# Changes to a minibinder against an archaeal transcriptional regulator

The target is a transcriptional regulator from a Desulfurococcaceae archaeon, possibly a single domain of it.

Target sequence: MSSLSPLQCEKFTRELMPALRAALAITMVREYGLSVYRTAKLLDIAPAAVSNYLAERRSNKKLVRKLLEDKKYAIYVKEYSMKIIRNEIRVDEVMCFFCKLFYE

Starting binder sequence: MKELIDKMYDIAARIVDRIHEASRRELEIMLRILRIMRNISEYYREKYRDDPEIKEELEDLIFAHEHLEKRVKEKMQ

The predicted pose of the binder on its target:
Amino acid sequence: MSSLSPLQCEKFTRELMPALRAALAITMVREYGLSVYRTAKLLDIAPAAVSNYLAERRSNKKLVRKLLEDKKYAIYVKEYSMKIIRNEIRVDEVMCFFCKLFYE
Amino acid sequence: MKELIDKMYDIAARIVDRIHEASRRELEIMLRILRIMRNISEYYREKYRDDPEIKEELEDLIFAHEHLEKRVKEKMQ
């Protein structure tokens, strides 16, 4: 497992991280029943950002749908959403796992 | 074959839902189920080795099962 190239690192930061936050937020609210406010606190983002994600605004819709609908990724979004809710992992640690999953 | 893969992901998702509150006995059952599913997936990966799409889907599923096996074992300790 090599480190990311400069291009992969930029792509990860600009595209994957926001899409992953959106996918986690949607899962926490819609599947696990959390409030917008608690979801925002767990993900360290503004409540307005969670509201925008739920309305499919201000996000990479194609990547978010892939994370939620492609079972290869959706199973991990589900698992890590619950781990964050249970305070078993921080959201930044989840980003490392998904970076590896996308880039091997 | 895709229906079987979908069902195996459904089973894995149910394990994810229950693992945080599972008793020791439930964790042992979950681990047994995951090992059986991995063995089945490995069998079909070989059977479908000449179908790249199905083989890749089974490899992804095996990776998920191995990941969840580790999660269950950690919870048991």
């Amino acid at each position: 497992m090599s480190s990311l190239s400069p291009l992969q690192c930029e792509k990860f930061t600009r595209e994957l991280m926001p899409a992953l936050r959106a996918a986690l937020a949607i899962t926490m609210v819609r599947e696990y029943g959390l409030s917008v406010y608690r979801t925002a606190k767990l993900l360290d983002i503004a409540p307005a950002a969670v509201s925008n994600y739920l309305a499919e605004r201000r996000s990479n819709k194609k990547l978010v749908r892939k994370l939620l609908e492609d079972k290869k990724y959706a199973i991990y979004v589900k698992e890590y959403s619950m781990k964050i809710i249970r305070n078993e992992i921080r959201v930044d640690e989840v980003m490392c796992f998904f970076c590896k999953l996308f880039y091997e | 074959m895709k229906e079987l893969i979908d069902k195996m992901y459904d089973i894995a998702a149910r394990i994810v839902d229950r693992i945080h509150e599972a008793s020791r006995r439930e964790l042992e059952i979950m681990l047994r189920i995951l090992r059986i599913m991995r063995n089945i997936s490995e069998y079909y990966r070989e059977k479908y080795r000449d179908d790249p799409e199905i083989k890749e889907e089974l490899e992804d599923l095996i990776f998920a099962h191995e990941h969840l096996e580790k999660r269950v074992k950690e919870k048991m300790q």

Nothing here is measured in an assay; all structures and effects on binding are model predictions.

## 1. p.Ala13Glu

The predicted verdict on p.Ala13Glu is an equivalent binder. In the binder's first helix, Ala13 rests against target Lys78. The glutamate lies against target Ile75 instead and forms no salt bridge, apparently trading one contact for another. The starting design remains the running best.

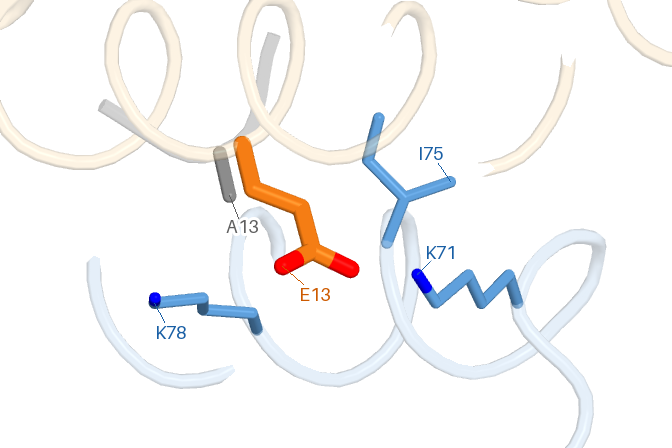
The p.Ala13Glu change near target Lys71, Ile75 and Lys78, with the old side chain gray, the new one orange and target residues blue. Dashes in these pictures mark polar contacts in a single prediction; the discussion ignores those that don't recur across predictions.

## 2. p.Arg71Asp

According to the model, p.Arg71Asp likely has no effect on binding. Arg71, in the binder's third helix, pairs with target Glu88 but sits near the like charge of target Lys83. Aspartate pairs with Lys83 but sits near target Glu79. Each has one attraction and one repulsion, which may explain the tie. Arg71 stays.

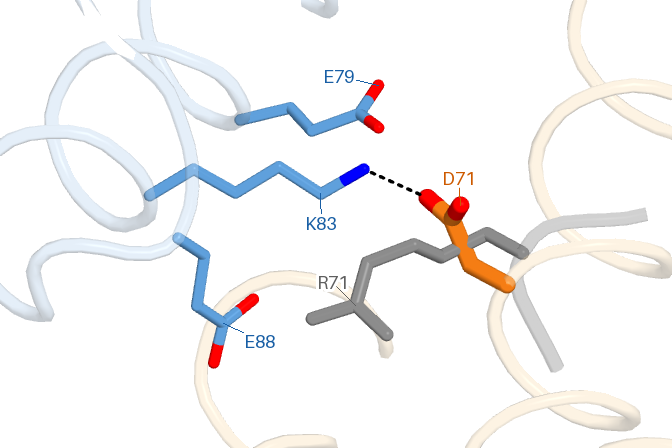
The p.Arg71Asp change with target Glu79, Lys83 and Glu88.

## 3. p.Tyr9Phe

The p.Tyr9Phe change is predicted to impair binding severely. Tyr9, in the binder's first helix, lies along target Lys71 and Lys72, whereas the mutant cannot be placed reliably on the target. Only a hydroxyl is removed, and the contacts do not explain why it matters so much. Tyr9 is retained.

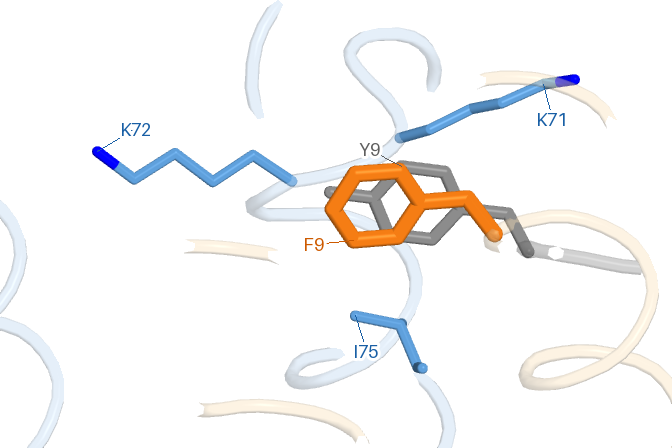
The p.Tyr9Phe change with target Lys71, Lys72 and Ile75.

## 4. p.Ala64Leu

Relative to the running best, p.Ala64Leu likely makes a tighter binder in the model. Ala64, in the binder's third helix, offers only a backbone hydrogen bond to target Tyr76. Leucine instead presses against target Ile75 and Tyr76, plausibly covering nonpolar surface that a methyl group cannot reach. This mutant becomes the running best.

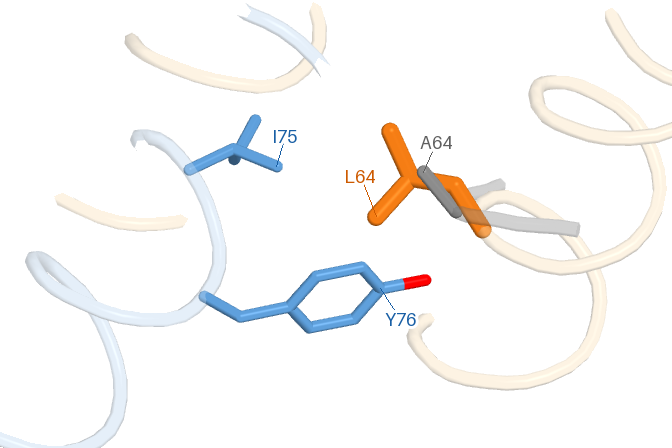
The p.Ala64Leu change with target Ile75 and Tyr76.

## 5. p.Asn39Arg

For p.Asn39Arg, the computed verdict is an equivalent binder. The position lies in the binder's second helix, and neither side chain makes a lasting contact with the target, so the added charge presumably finds no partner there. The change is dropped.

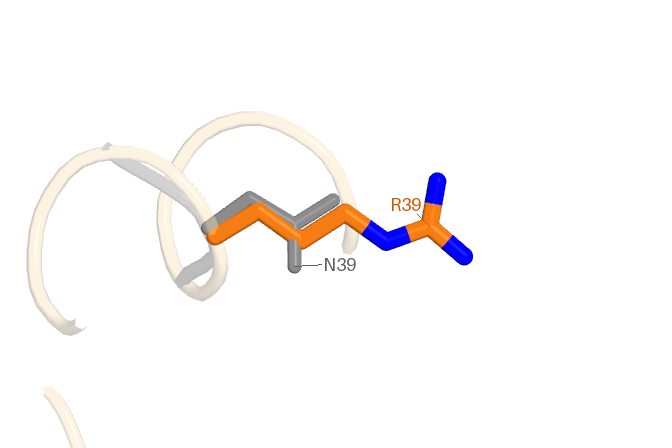
The p.Asn39Arg change, with no target residue near enough to draw.

## 6. p.Leu68Gly

The model indicates that p.Leu68Gly greatly diminishes binding. Binder Leu68 only grazes target Glu79, yet the mutant has no dependable bound arrangement. So small a contact hardly explains the loss; glycine may instead destabilize the third helix or its packing within the binder. Leu68 stays.

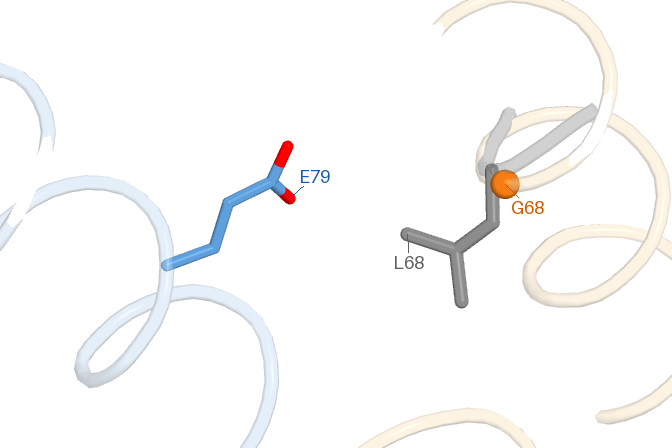
The p.Leu68Gly mutant laid onto the earlier design's pose, with target Glu79.

## 7. p.His20Trp

The p.His20Trp change is predicted to improve binding. His20, in the binder's first helix, touches target Met82 and Arg86 and hydrogen-bonds to Arg86 and Glu88. Tryptophan keeps the bond to Glu88 and spreads across target Glu79, Met82, Lys83, Arg86 and Glu88. Its broad ring probably suits the methionine and the nonpolar stems of these charged residues. Binder Lys75 also trades its proximity to positive Arg86 for a salt bridge with Glu88. Trp20 joins the running best.

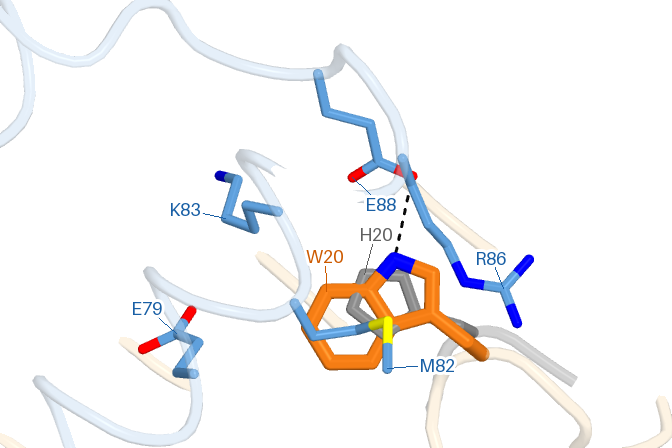
The p.His20Trp change with target Glu79, Met82, Lys83, Arg86 and Glu88.

## 8. p.Leu64Val

With p.Leu64Val, the binder is expected to be neither tighter nor looser. Valine meets target Ile75 and Tyr76 as leucine does, suggesting that a shorter hydrophobic group suffices. Binder Ala13 gains contact with target Lys78, while binder Phe63 loses target Phe97. Leu64 is kept.

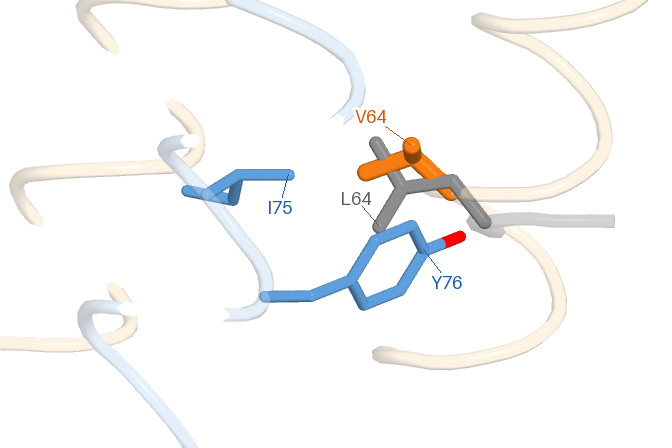
The p.Leu64Val change with target Ile75 and Tyr76.

## 9. p.Val16Ala and p.Trp20Gln

The predicted verdict on p.Val16Ala with p.Trp20Gln is an impaired binder. In the binder's first helix, Val16 nestles among target Ile75, Lys78 and Glu79, whereas alanine just brushes Ile75. Of the tryptophan's partners, glutamine retains only target Arg86, and binder Lys75 loses its salt bridge to target Glu88. Both changes shrink the interface, so neither can be blamed alone. Neither is kept.

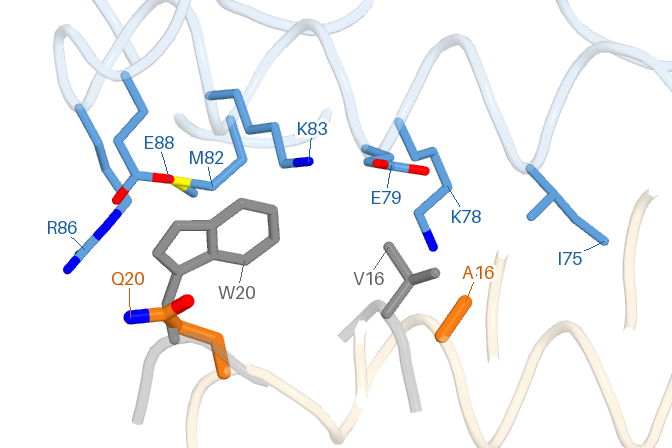
The p.Val16Ala and p.Trp20Gln changes with target Ile75, Lys78, Glu79, Met82, Lys83, Arg86 and Glu88.

## 10. p.Phe63Ala

By the model's account, p.Phe63Ala likely diminishes binding. Phe63, in the binder's third helix, fits against a hydrophobic cluster of target Tyr76, Phe97 and Leu101. Alanine scarcely reaches Tyr76, and binder His67 also loses contact with Phe97. Uncovering this cluster is the probable cost. Phe63 stays.

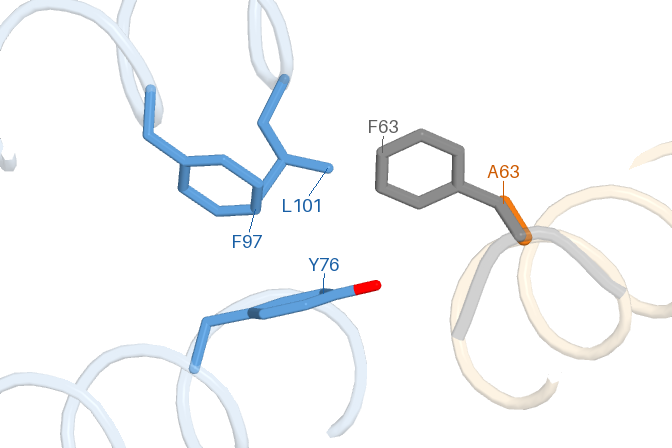
The p.Phe63Ala change with target Tyr76, Phe97 and Leu101.

## 11. p.Leu64Gln

The p.Leu64Gln change is predicted to impair binding greatly. Glutamine still lies against target Ile75 and Tyr76, although binder Trp20 loses some contact with target Glu88. The likely problem is chemistry more than reach: burying an amide against nonpolar surface strips it of water without compensating hydrogen bonds. The change is discarded.

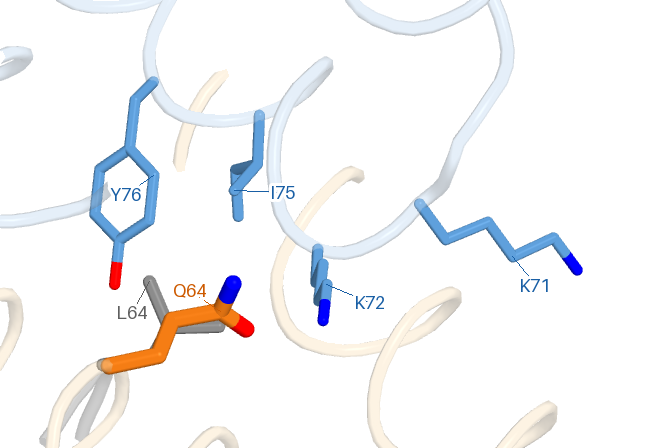
The p.Leu64Gln change with target Lys71, Lys72, Ile75 and Tyr76.

## 12. p.Ala13Glu

On a running best that now carries Leu64 and Trp20, p.Ala13Glu is expected to give a tighter binder. Binder Ala13 only skims target Ile75, while glutamate forms a salt bridge with target Lys78. That bridge is absent in the first mutant, so the intervening changes may seat the helix slightly differently. Glu13 is carried forward.

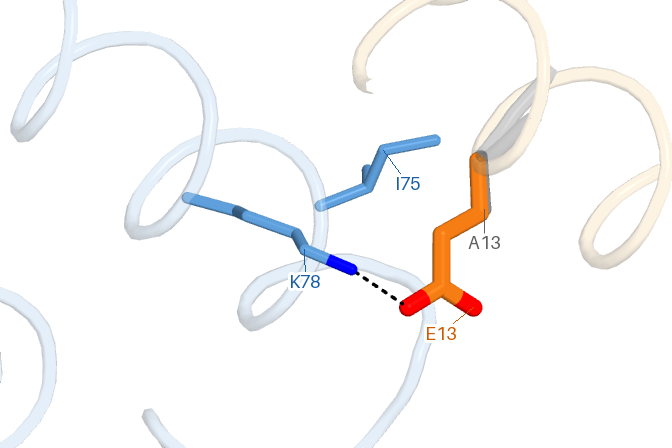
The p.Ala13Glu change with target Ile75 and Lys78.

## 13. p.Leu64Met and p.Arg71Thr

For p.Leu64Met with p.Arg71Thr, the computed verdict is an improved binder. The flexible methionine keeps target Ile75 and Tyr76, extends to target Lys72 and makes a backbone hydrogen bond to Tyr76. In the running best, binder Arg71 pairs with target Glu79 and hydrogen-bonds to target Tyr80, but lies near positive target Lys83. Neutral threonine hydrogen-bonds to Glu79 without that repulsion.

Binder Glu13 also gains contact with Ile75 and a salt bridge to target Lys71, while binder Glu21 loses its bridge to target Arg86. The credit cannot be divided between the changes, and both enter the running best.

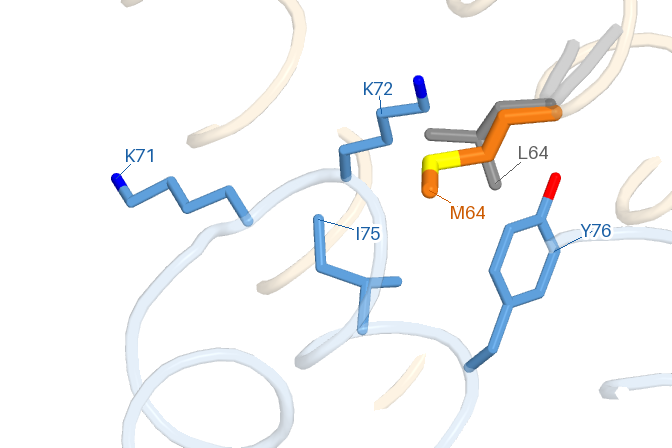
The p.Leu64Met change with target Lys71, Lys72, Ile75 and Tyr76.

## 14. p.Trp20Asp

The model suggests that p.Trp20Asp sharply diminishes binding. Aspartate makes a salt bridge with target Arg86, but gives up the ring's broad coverage and puts negative charge near target Glu88. Binder Tyr9 and Glu13 lose target Ile75, and Glu13 loses its bridge to target Lys71. An ion pair appears a poor substitute for the aromatic surface. Trp20 stays.

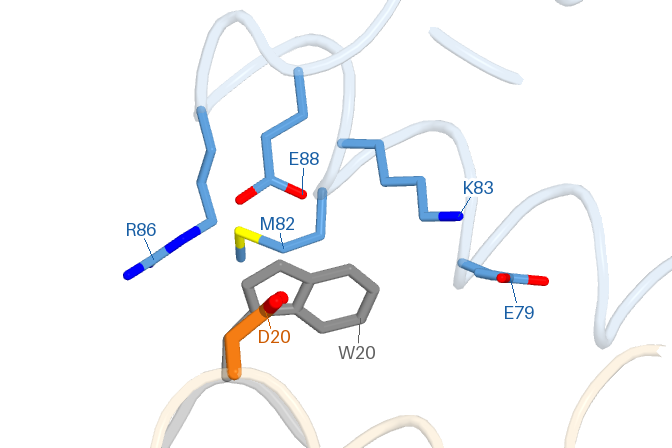
The p.Trp20Asp change with target Glu79, Met82, Lys83, Arg86 and Glu88.

## 15. p.Glu13Phe and p.Asp60Glu

Together, p.Glu13Phe and p.Asp60Glu leave predicted binding about where it is. Phenylalanine replaces salt bridges to target Lys71 and Lys78 with nonpolar contact across target Lys71, Ala74, Ile75 and Lys78. In the binder's third helix, Glu60 preserves the aspartate's bridge to target Lys72. The new surface may offset the lost bridges and the contacts shed by binder Tyr9, Phe63 and Met64. Neither change is adopted.

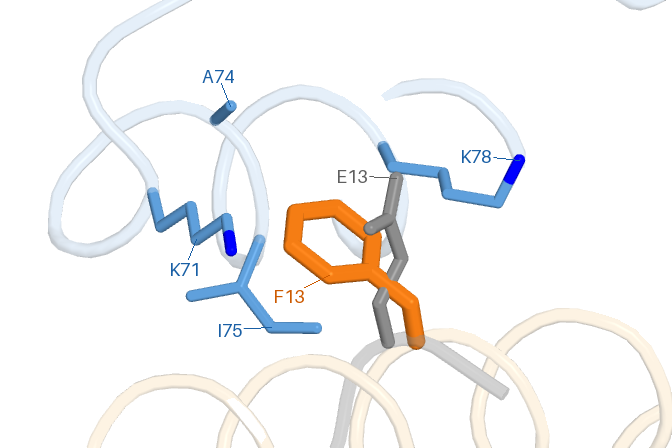
The p.Glu13Phe change with target Lys71, Ala74, Ile75 and Lys78.

## 16. p.Tyr9Glu and p.Met64Ser

Combining p.Tyr9Glu with p.Met64Ser is expected to make a far looser binder. Binder Tyr9 and Met64 both cover target Lys72 and Ile75, and with smaller polar replacements the model finds no convincing complex. Stripping this shared patch is a plausible cause, though the individual effects are unresolved. The running best stands.

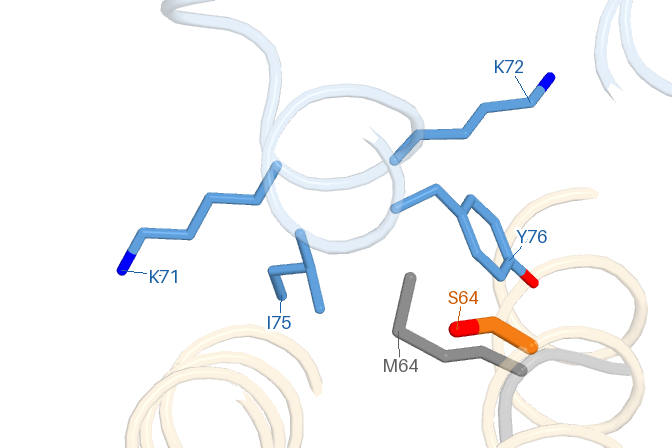
The p.Met64Ser change with target Lys71, Lys72, Ile75 and Tyr76, with the mutant laid onto the earlier design's pose.

## 17. p.Tyr9Trp and p.Trp20His

The predicted verdict on p.Tyr9Trp with p.Trp20His is an impaired binder. Binder Trp9 keeps the tyrosine's contacts with target Lys71, Lys72 and Ile75. Binder His20 holds target Met82 and Arg86, hydrogen-bonding to the latter, but relinquishes target Glu79, Lys83 and Glu88. Binder Glu13 and Met64 also lose contacts. Undoing the seventh mutant's change could account for the decline, leaving the effect of Trp9 uncertain. Both changes are dropped.

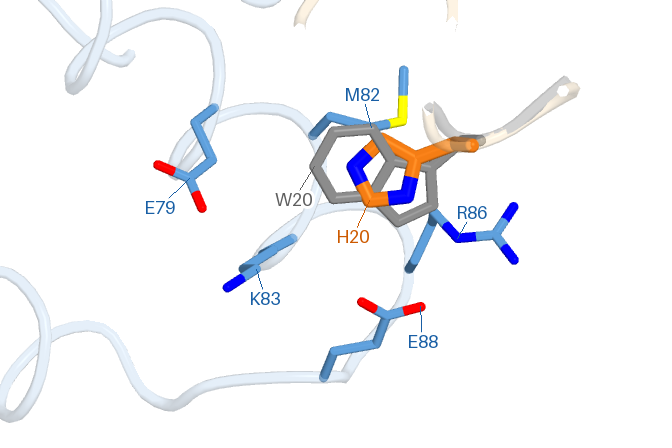
The p.Trp20His change with target Glu79, Met82, Lys83, Arg86 and Glu88.

## 18. p.His67Asn

According to the model, p.His67Asn likely diminishes binding. His67, in the binder's third helix, sits among target Tyr76, Glu79, Tyr80 and Phe97 and hydrogen-bonds to Glu79. Asparagine keeps that bond and adds one to Tyr80, but nestles only against Tyr76. Meanwhile, binder Asp6 replaces Glu13 in pairing with target Lys71. The aromatic surroundings seem to prefer a ring to an extra hydrogen bond. His67 stays.

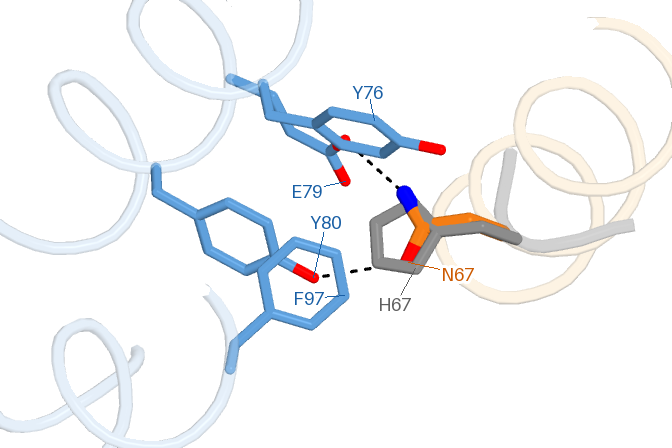
The p.His67Asn change with target Tyr76, Glu79, Tyr80 and Phe97.

## 19. p.Asp10Asn

The p.Asp10Asn change has no appreciable effect on predicted binding. Asp10, in the binder's first helix, pairs with target Lys71 in the starting design but only grazes it in the running best, as does asparagine. Its charge therefore seems dispensable here. The change is not kept.

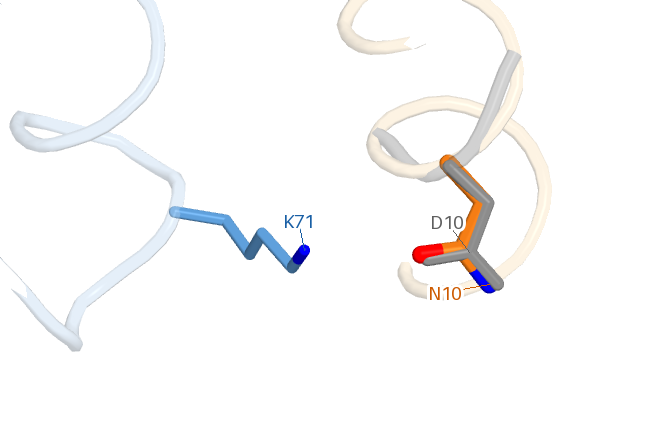
The p.Asp10Asn change with target Lys71.

## Final design

The best design overall is the thirteenth mutant, which differs from the start by p.Ala13Glu, p.His20Trp, p.Ala64Met and p.Arg71Thr. It is predicted to bind far better than the starting design, with a confidently modelled interface.

Final binder sequence: MKELIDKMYDIAERIVDRIWEASRRELEIMLRILRIMRNISEYYREKYRDDPEIKEELEDLIFMHEHLEKTVKEKMQ

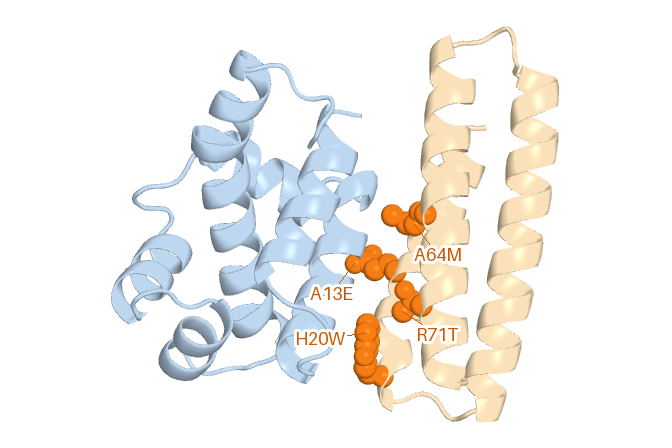
The final complex, with the target pale blue, the binder pale orange and side chains that differ from the start as orange spheres.

## What the predictions favor

The predictions favor large or nonpolar side chains on the binder's first and third helices. Binder position 20 does best with tryptophan spanning target Met82 and its charged neighbors. Position 64 calls for a hydrophobic group against target Ile75 and Tyr76: leucine and valine are comparable, and methionine serves in the best design. Binder Phe63 and His67 supply rings for the surface around target Tyr76 and Phe97. Binder Tyr9 and Leu68 are best preserved, as is Val16, though it is never changed alone.

Polar contacts complete the interface: binder Glu13 with target Lys71 and Lys78, binder Asp17 with Lys78, binder Asp60 with target Lys72, binder Thr71 with target Glu79, and binder Lys75 with target Glu88. The value of Glu13 depends on the surrounding design, and binder positions 10, 39 and 71 tolerate the charge changes tried.

In the binder, the predictions argue against aspartate at 20, glutamine at 64, glycine at 68, phenylalanine at 9 and removal of the rings at 63 or 67. A new salt bridge or hydrogen bond does not appear to repay the loss of a well-seated ring.